Tuning a minibinder against MgrA

The binder covers a patch of MgrA, a bacterial helix-turn-helix transcriptional regulator, where helices meet a loop and a short strand. This surface mixes hydrophobic side chains with polar groups and several glutamates, and the 90-residue minibinder lays its first two helices across it.

Target sequence: MIDDEMKLAHQLCFSTYNVNKLFSKFYEKQLSQFGLTFSQYLVLLTLWEENPQTLLSIGKKLNLASNTLSPLLKRLEKAGWVQRNRDESDKRNLIITLTIKGLNEQEAVHEAIAKCISSQFDVDEYMKAKSIMDNLEETLKTITKDDSNETI

Starting binder: SSEALRARFLQLRNGFKQALKYIENMPEEDVEAVKEILARRLASLRQAAADAGLEGRYERAFERFERALARAENRDELRRAVEDFIRDLQ

In silico complex, binder last:
């Protein structure tokens, strides 16, 4: 017998499922002016924090397999945001480097996102939500002990 | 909120660390374009400092960087200017 706490509307897993879908839509509305998808934005976030990086390093940070990440990087390169170069020590390995466009557009992208968030949300509550989600993520990582980082 | 304003300042400050990593590996022909980017970032950082109530704390650092940026003619001079600025912002 399923009681009220087992209803779909009361399940935390369903709430996180919905929030994830809605965040993607929210971000892509702002990112479209730059020609970026949400996944491409996440790649750029890693590069704005550390440049250059290998494809494998980016994949580890984003929990993405190389076969998922490689098409994203190719599109970013075609759009002029990054360059992909072979590693001199292992030509099968790719080094990803921001272009001057990638460096130049960082502030405009961050400003558009920050302005949108600050105009649509209570920023203090947004930051609290981030903290709660970080704690939940850490708990779930511990419980599942999944080293692949390729799972959703 | 004042937490949000200080977070914006720190985000912009970190952008200079990213610019330094670009400069370390860039060709010399990028120097003038990067100087323009950094001048724009300095203006943004100055405004964020004012918004967060920090402008007095960093104004000498901003002035020193502005002069060093204007004088830089090559990658090594630009790299040093940014390194000194990052140190001044700590």
């Amino acid at each position: 017998m399923i009681d009220d706490e087992m209803k779909l509307a009361h399940q935390l897993c369903f709430s996180t499922y919905n929030v994830n879908k809605l965040f993607s839509k929210f971000y892509e509305k702002q990112l479209s002016q730059f020609g970026l998808t949400f996944s491409q934005y996440l790649v750029l976030l890693t590069l704005w924090e550390e440049n250059p990086q290998t494809l494998l390093s980016i994949g580890k940070k984003l929990n993405l397999a190389s076969n998922t990440l490689s098409p994203l990087l190719k599109r970013l390169e075609k759009a002029g945001w990054v360059q992909r170069n072979r590693d001199e020590s292992d030509k099968r390995n790719l080094i990803i480097t921001l272009t001057i466009k990638g460096l130049n557009e960082q502030e405009a992208v961050h400003e558009a996102i920050a302005k949108c968030i600050s105009s649509q949300f209570d920023v203090d509550e947004y930051m609290k939500a981030k903290s709660i989600m970080d704690n939940l993520e850490e708990t779930l990582k511990t419980i599942t002990k999944d080293d692949s980082n390729e799972t959703i | 909120s004042s937490e949000a304003l200080r977070a914006r300042f720190l985000q912009l400050r970190n952008g200079f660390k990213q610019a330094l990593k670009y400069i370390e590996n860039m060709p010399e022909e990028d120097v003038e374009a990067v100087k323009e980017i950094l001048a724009r970032r300095l203006a943004s950082l100055r405004q964020a400092a004012a918004d967060a109530g920090l402008e007095g704390r960093y104004e000498r650092a901003f002035e020193r960087f502005e002069r060093a940026l204007a004088r830089a003619e090559n990658r090594d001079e630009l790299r040093r200017a940014v390194e000194d600025f990052i140190r001044d912002l700590q």

All structures here are computed rather than measured, as are the changes in binding, which reflect how favorably each variant's interface is predicted. Each round mutates the current lead, the best design so far, and is judged against it.

Round 1 changes S to D at position 44, in the binder's second helix, where the serine hydrogen bonds to the target's E107. Computed binding goes down, and the variant cannot be placed on the target with confidence. A hydroxyl can donate a hydrogen bond to glutamate, whereas a charged aspartate cannot and probably repels it. The starting design remains the current lead.

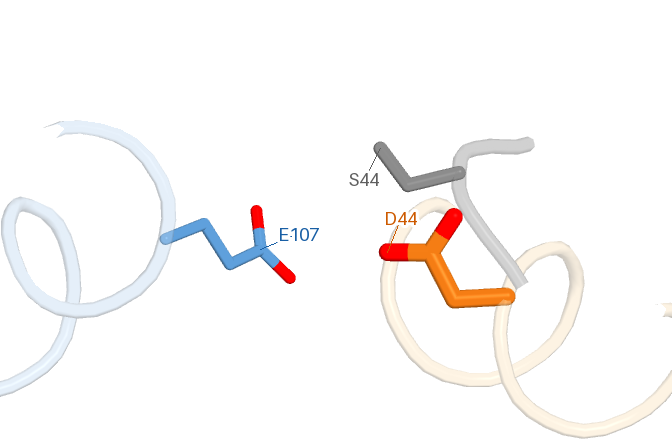
S to D at position 44 beside target E107, with the old side chain in gray, the new one in orange and target residues in blue. Here and below, any dashes link polar atoms that lie close in one sampled model; the text counts only contacts that most of the models share.

Round 2 changes Q to D at position 11, a first-helix residue that only grazes the target's H110. Computed binding is about the same. The aspartate finds no lasting contact, and the salt bridge from binder R8 to target E111 disappears, suggesting that neither interaction is decisive here. Q11 stays.

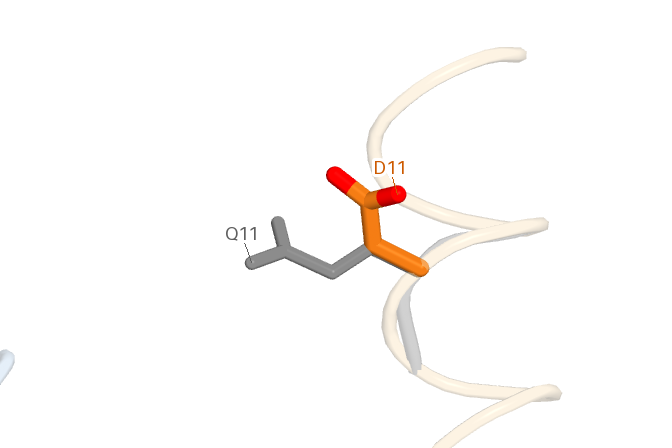
Q to D at position 11, with the old binder laid onto the new pose and no target residue near enough to draw.

Round 3 combines I to M at position 37 with S to D at position 44. In the second helix, I37 rests against the target's I100, L103 and N104, while S44 bonds to E107. Computed binding falls sharply, leaving no reliable pose. The drop exceeds that from the aspartate alone, so the methionine probably adds harm of its own. Both mutations are discarded.

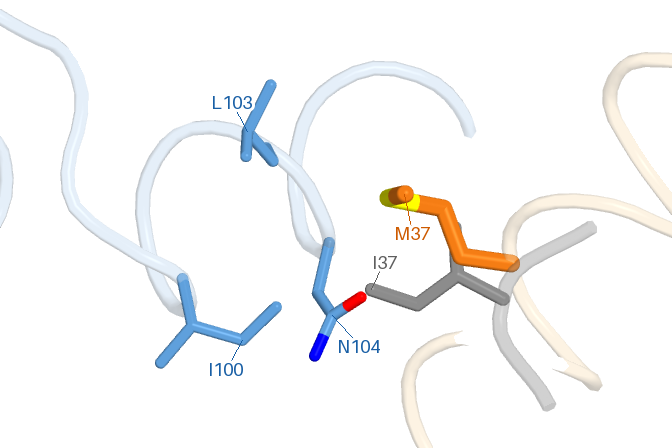
I to M at position 37, with target I100, L103 and N104.

Round 4 tries E to F at position 3, near the start of the first helix, where the glutamate has no consistent contact with the target. Computed binding holds steady. The phenylalanine finds no partner either, and a hydrophobic ring presumably offers little without a surface to bury against. The current lead is unchanged.

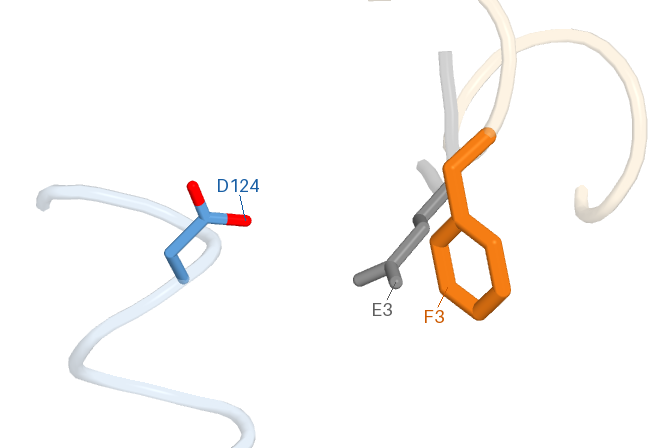
E to F at position 3, with target D124.

Round 5 changes Y to F at position 22 in the first helix. The tyrosine lies against the target's T99, I100 and L103 and hydrogen bonds to the backbone of I100. Computed binding goes up. Phenylalanine gives up that bond but keeps the packing and extends it to L98, while binder D30 now touches I100 and binder I37 no longer does. Without its hydroxyl, the ring may settle better into this largely hydrophobic patch. The F22 variant becomes the current lead.

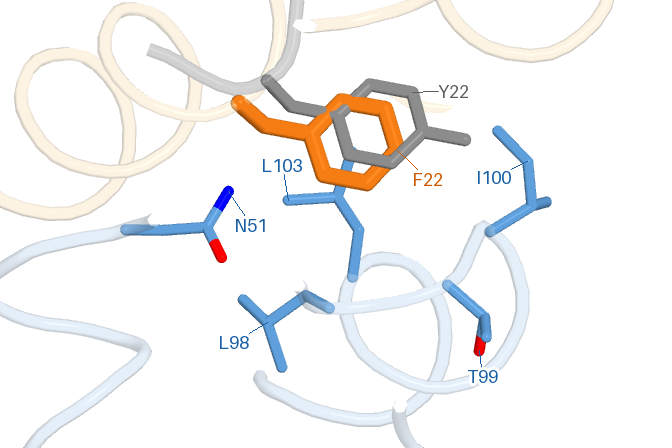
Y to F at position 22, with target N51, L98, T99, I100 and L103.

Round 6 swaps L to I at position 12, where the first helix leans on the target's E107. There is no real change in computed binding. Isoleucine only brushes E107, so the leucine's packing there seems to contribute little. The current lead keeps L12.

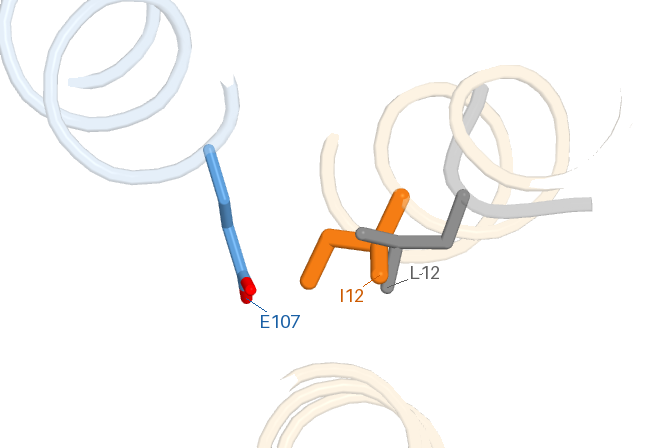
L to I at position 12, with target E107.

Round 7 changes E to D at position 3. In the current lead, this glutamate sits near the like charge of the target's D124. Computed binding stays level. The shorter aspartate has no persistent contact, and relieving a repulsion at the exposed edge of the interface apparently matters little. E3 is retained.

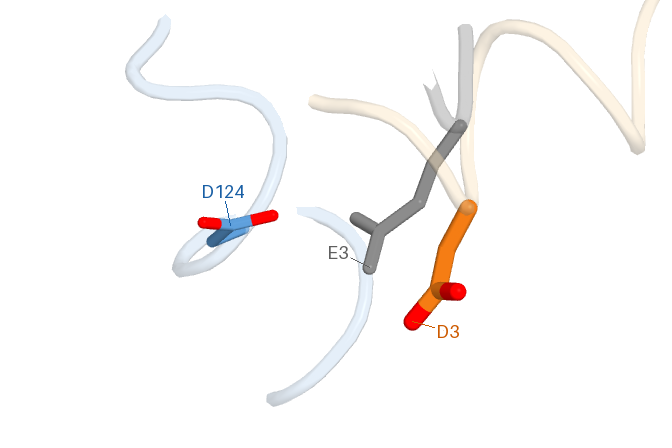
E to D at position 3, with target D124.

Round 8 pairs F to Y at position 22 with S to R at position 44. F22 covers the target's L98, T99, I100 and L103, and S44 bonds to E107. Computed binding goes down. The new contacts look attractive: R44 forms salt bridges with target E107 and E111, and binder R41 also pairs with E107. However, Y22 touches only I100 and L103, and binder Q18, N25 and V34 lose contacts with target Q106, P52 and L103, respectively. Tyrosine has already fared worse than phenylalanine and may explain the decline, leaving the arginine's own effect unknown. Neither mutation is kept.

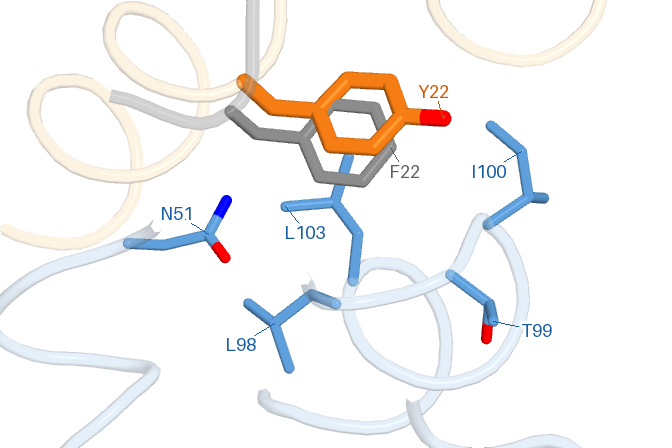
F to Y at position 22, with target N51, L98, T99, I100 and L103.

Round 9 makes I to M at position 37 on its own. The isoleucine now sits against the target's L103 and N104. Computed binding drops steeply, and the predicted placement becomes uncertain. Both residues are hydrophobic, so shape is the likely issue: a compact, branched side chain may fill this space in a way that long, flexible methionine cannot. I37 stays.

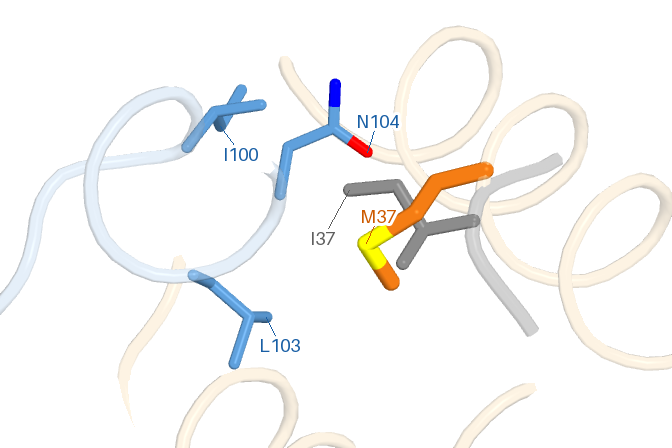
I to M at position 37, with target I100, L103 and N104.

Round 10 brings Q to E at position 18 and A to R at position 33. From the first helix, Q18 contacts the target's W48 and E49 and hydrogen bonds to Q106 and the W48 backbone. From the second, A33 touches I100. Computed binding comes out much as before. E18 keeps the packing and the Q106 bond, but loses the backbone bond and puts a negative charge near E49, while R33 still touches I100. The mutations may each be tolerated or may offset one another, and neither is adopted.

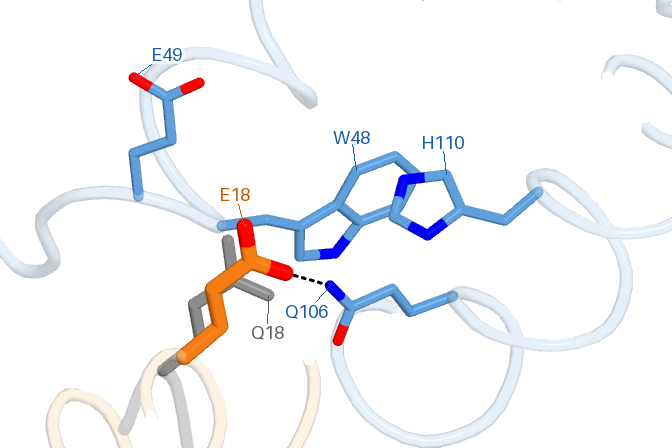
Q to E at position 18, with target W48, E49, Q106 and H110.

Round 11 joins F to L at position 22 with R to S at position 41. F22 fills the patch around the target's L98 and L103, and R41, in the second helix, hydrogen bonds to Q106 and the L103 backbone. Computed binding plunges, with no dependable pose. Leucine offers less surface than the ring, and serine lacks arginine's reach, so either or both could be responsible. The current lead stands.

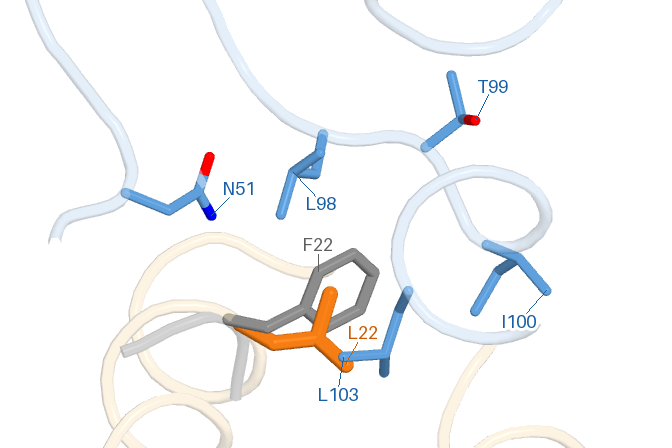
F to L at position 22, laid onto the earlier design's pose, with target N51, L98, T99, I100 and L103.

Round 12 changes I to N at position 37 and R to V at position 41. These residues lie a helical turn apart, I37 against the target's L103 and N104, and R41 bonded to L103 and Q106. Again computed binding goes far down, and the complex is not confidently predicted. Asparagine makes a hydrophobic contact polar, and valine has no side-chain hydrogen bond donor. Both are plausible costs that this round cannot separate, and both mutations are dropped.

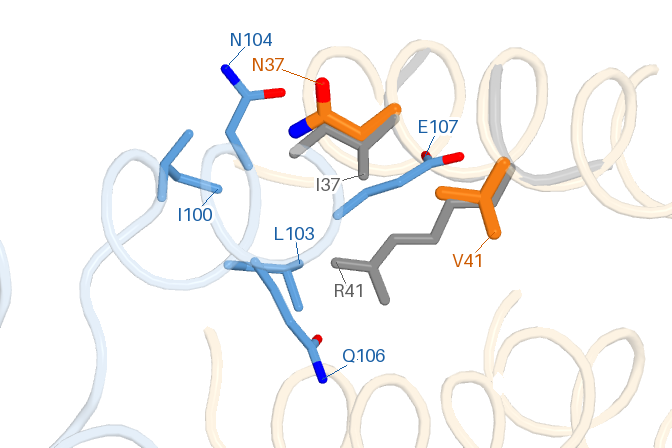
I to N at position 37 and R to V at position 41, laid onto the earlier design's pose, with target I100, L103, N104, Q106 and E107.

Round 13 changes Q to T at position 18, where glutamine lies against the target's W48 and E49 and bonds to Q106 and the W48 backbone. Computed binding rises sharply. Threonine preserves these hydrogen bonds and now packs against W48 and Q106, leaving E49, while binder R41 gains packing against Q106. A shorter, less flexible side chain plausibly makes the same bonds in a snugger fit. This variant, carrying T18 and F22, is the new current lead.

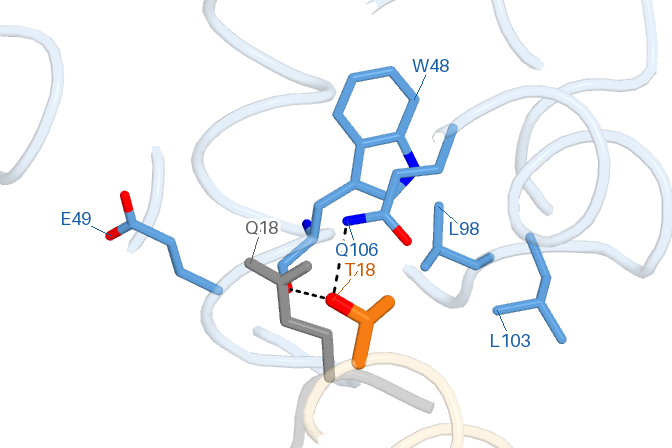
Q to T at position 18, with target W48, E49, L98, L103 and Q106.

Round 14 makes two first-helix mutations, L to F at position 12 and K to Q at position 21. L12 leans on the target's E107, and K21 just skims N51 in the target's loop. Computed binding goes up. F12 spreads across E107 and E111, and Q21 hydrogen bonds to the N51 backbone, although binder V34 loses touch with L103. The broader packing, the new bond or both may account for the gain. Both mutations join the current lead.

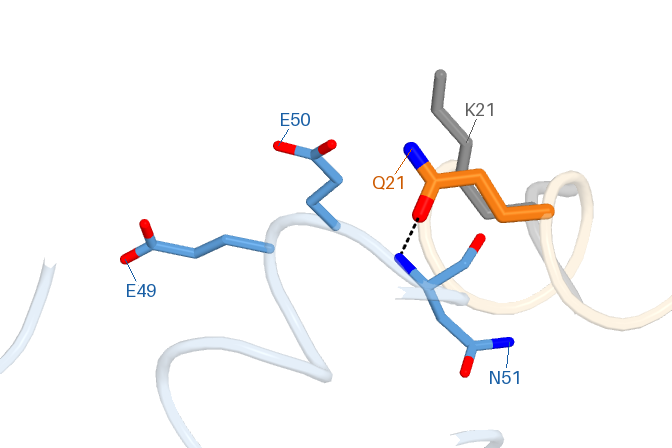
K to Q at position 21, with target E49, E50 and N51.

Round 15 changes N to H at position 25, where the binder's first helix rests on the target's P52. Computed binding hardly moves. Histidine rests on the same proline, suggesting that either side chain supplies what this contact needs. N25 remains.

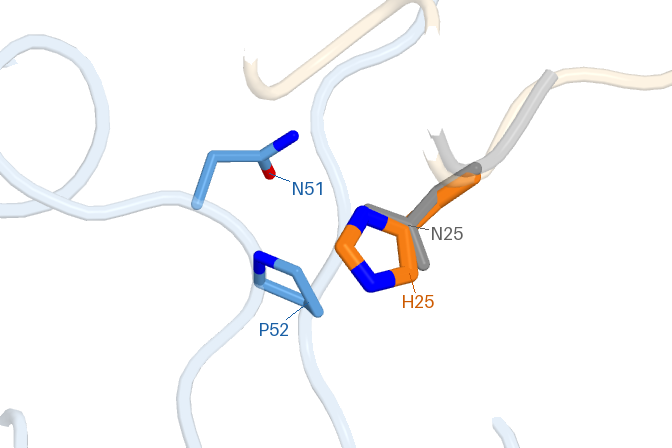
N to H at position 25, with target N51 and P52.

Round 16 changes R to Q at position 41. The arginine lies along the target's Q106 and hydrogen bonds to it and to the L103 backbone. Computed binding falls a long way, and no pose can be trusted. Glutamine can donate hydrogen bonds too, but probably lacks the reach, or the positive charge that suits this acidic neighborhood. R41 stays, and its loss may also explain much of the decline in rounds 11 and 12.

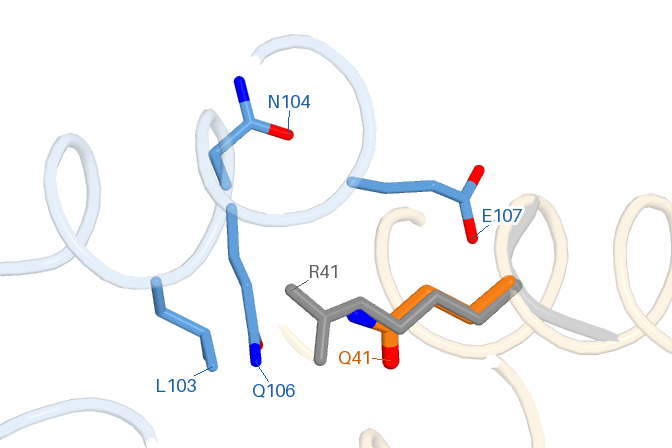
R to Q at position 41, laid onto the earlier design's pose, with target L103, N104, Q106 and E107.

Round 17 changes Q to L at position 21, whose amide bonds to the backbone of the target's N51. Computed binding goes down steeply. The leucine ends up against target A114, I117 and S118, which implies that the binder has shifted. Lysine managed here with hardly any contact, so the lost bond is unlikely to be the whole reason, and an exposed hydrophobic side chain may favor a different, poorer placement. Q21 is kept.

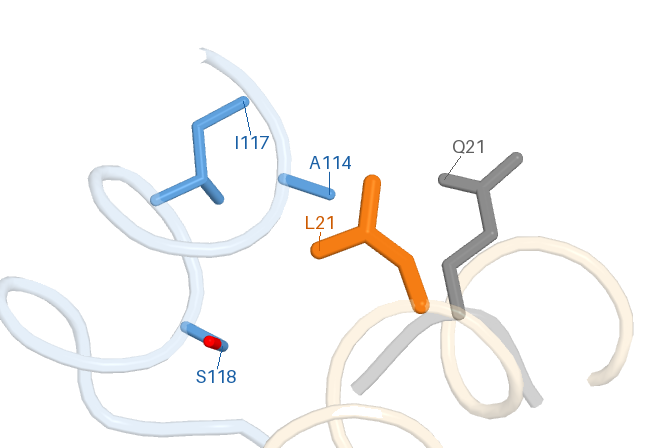
Q to L at position 21, with the old binder laid onto the new pose and target A114, I117 and S118.

The best design overall comes from round 14 and carries F12, T18, Q21 and F22. Its interface is confidently predicted, and its computed binding is far above that of the start.

Final binder: SSEALRARFLQFRNGFKTALQFIENMPEEDVEAVKEILARRLASLRQAAADAGLEGRYERAFERFERALARAENRDELRRAVEDFIRDLQ

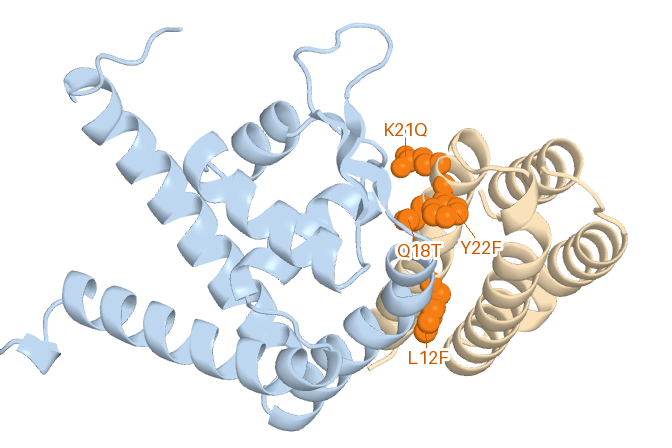
The final complex, with the target in pale blue, the binder in pale orange and the side chains that differ from the start as orange spheres.

Against MgrA, the predictions favor a binder that grips the region around the target's L103 and Q106 with both helices. The first helix does best with phenylalanine at position 22, over the target's L98 to L103, and a compact threonine at 18, bonded to W48 and Q106. Position 21 appears to need a polar residue facing N51, and glutamine there is favored together with phenylalanine at 12, though their shares are unresolved. The second helix calls for branched isoleucine at 37, long, charged arginine at 41 and a hydrogen bond donor such as serine at 44, facing the target's E107.

The changes predicted to weaken binding, and so best avoided, are an acid at binder position 44, methionine at 37, a shorter neutral residue at 41, leucine at 21 and a hydroxyl on the ring at 22. Binder positions 3, 11 and 25 are indifferent to the substitutions tried, while close fit and well-placed hydrogen bonds at the center appear to carry the interface.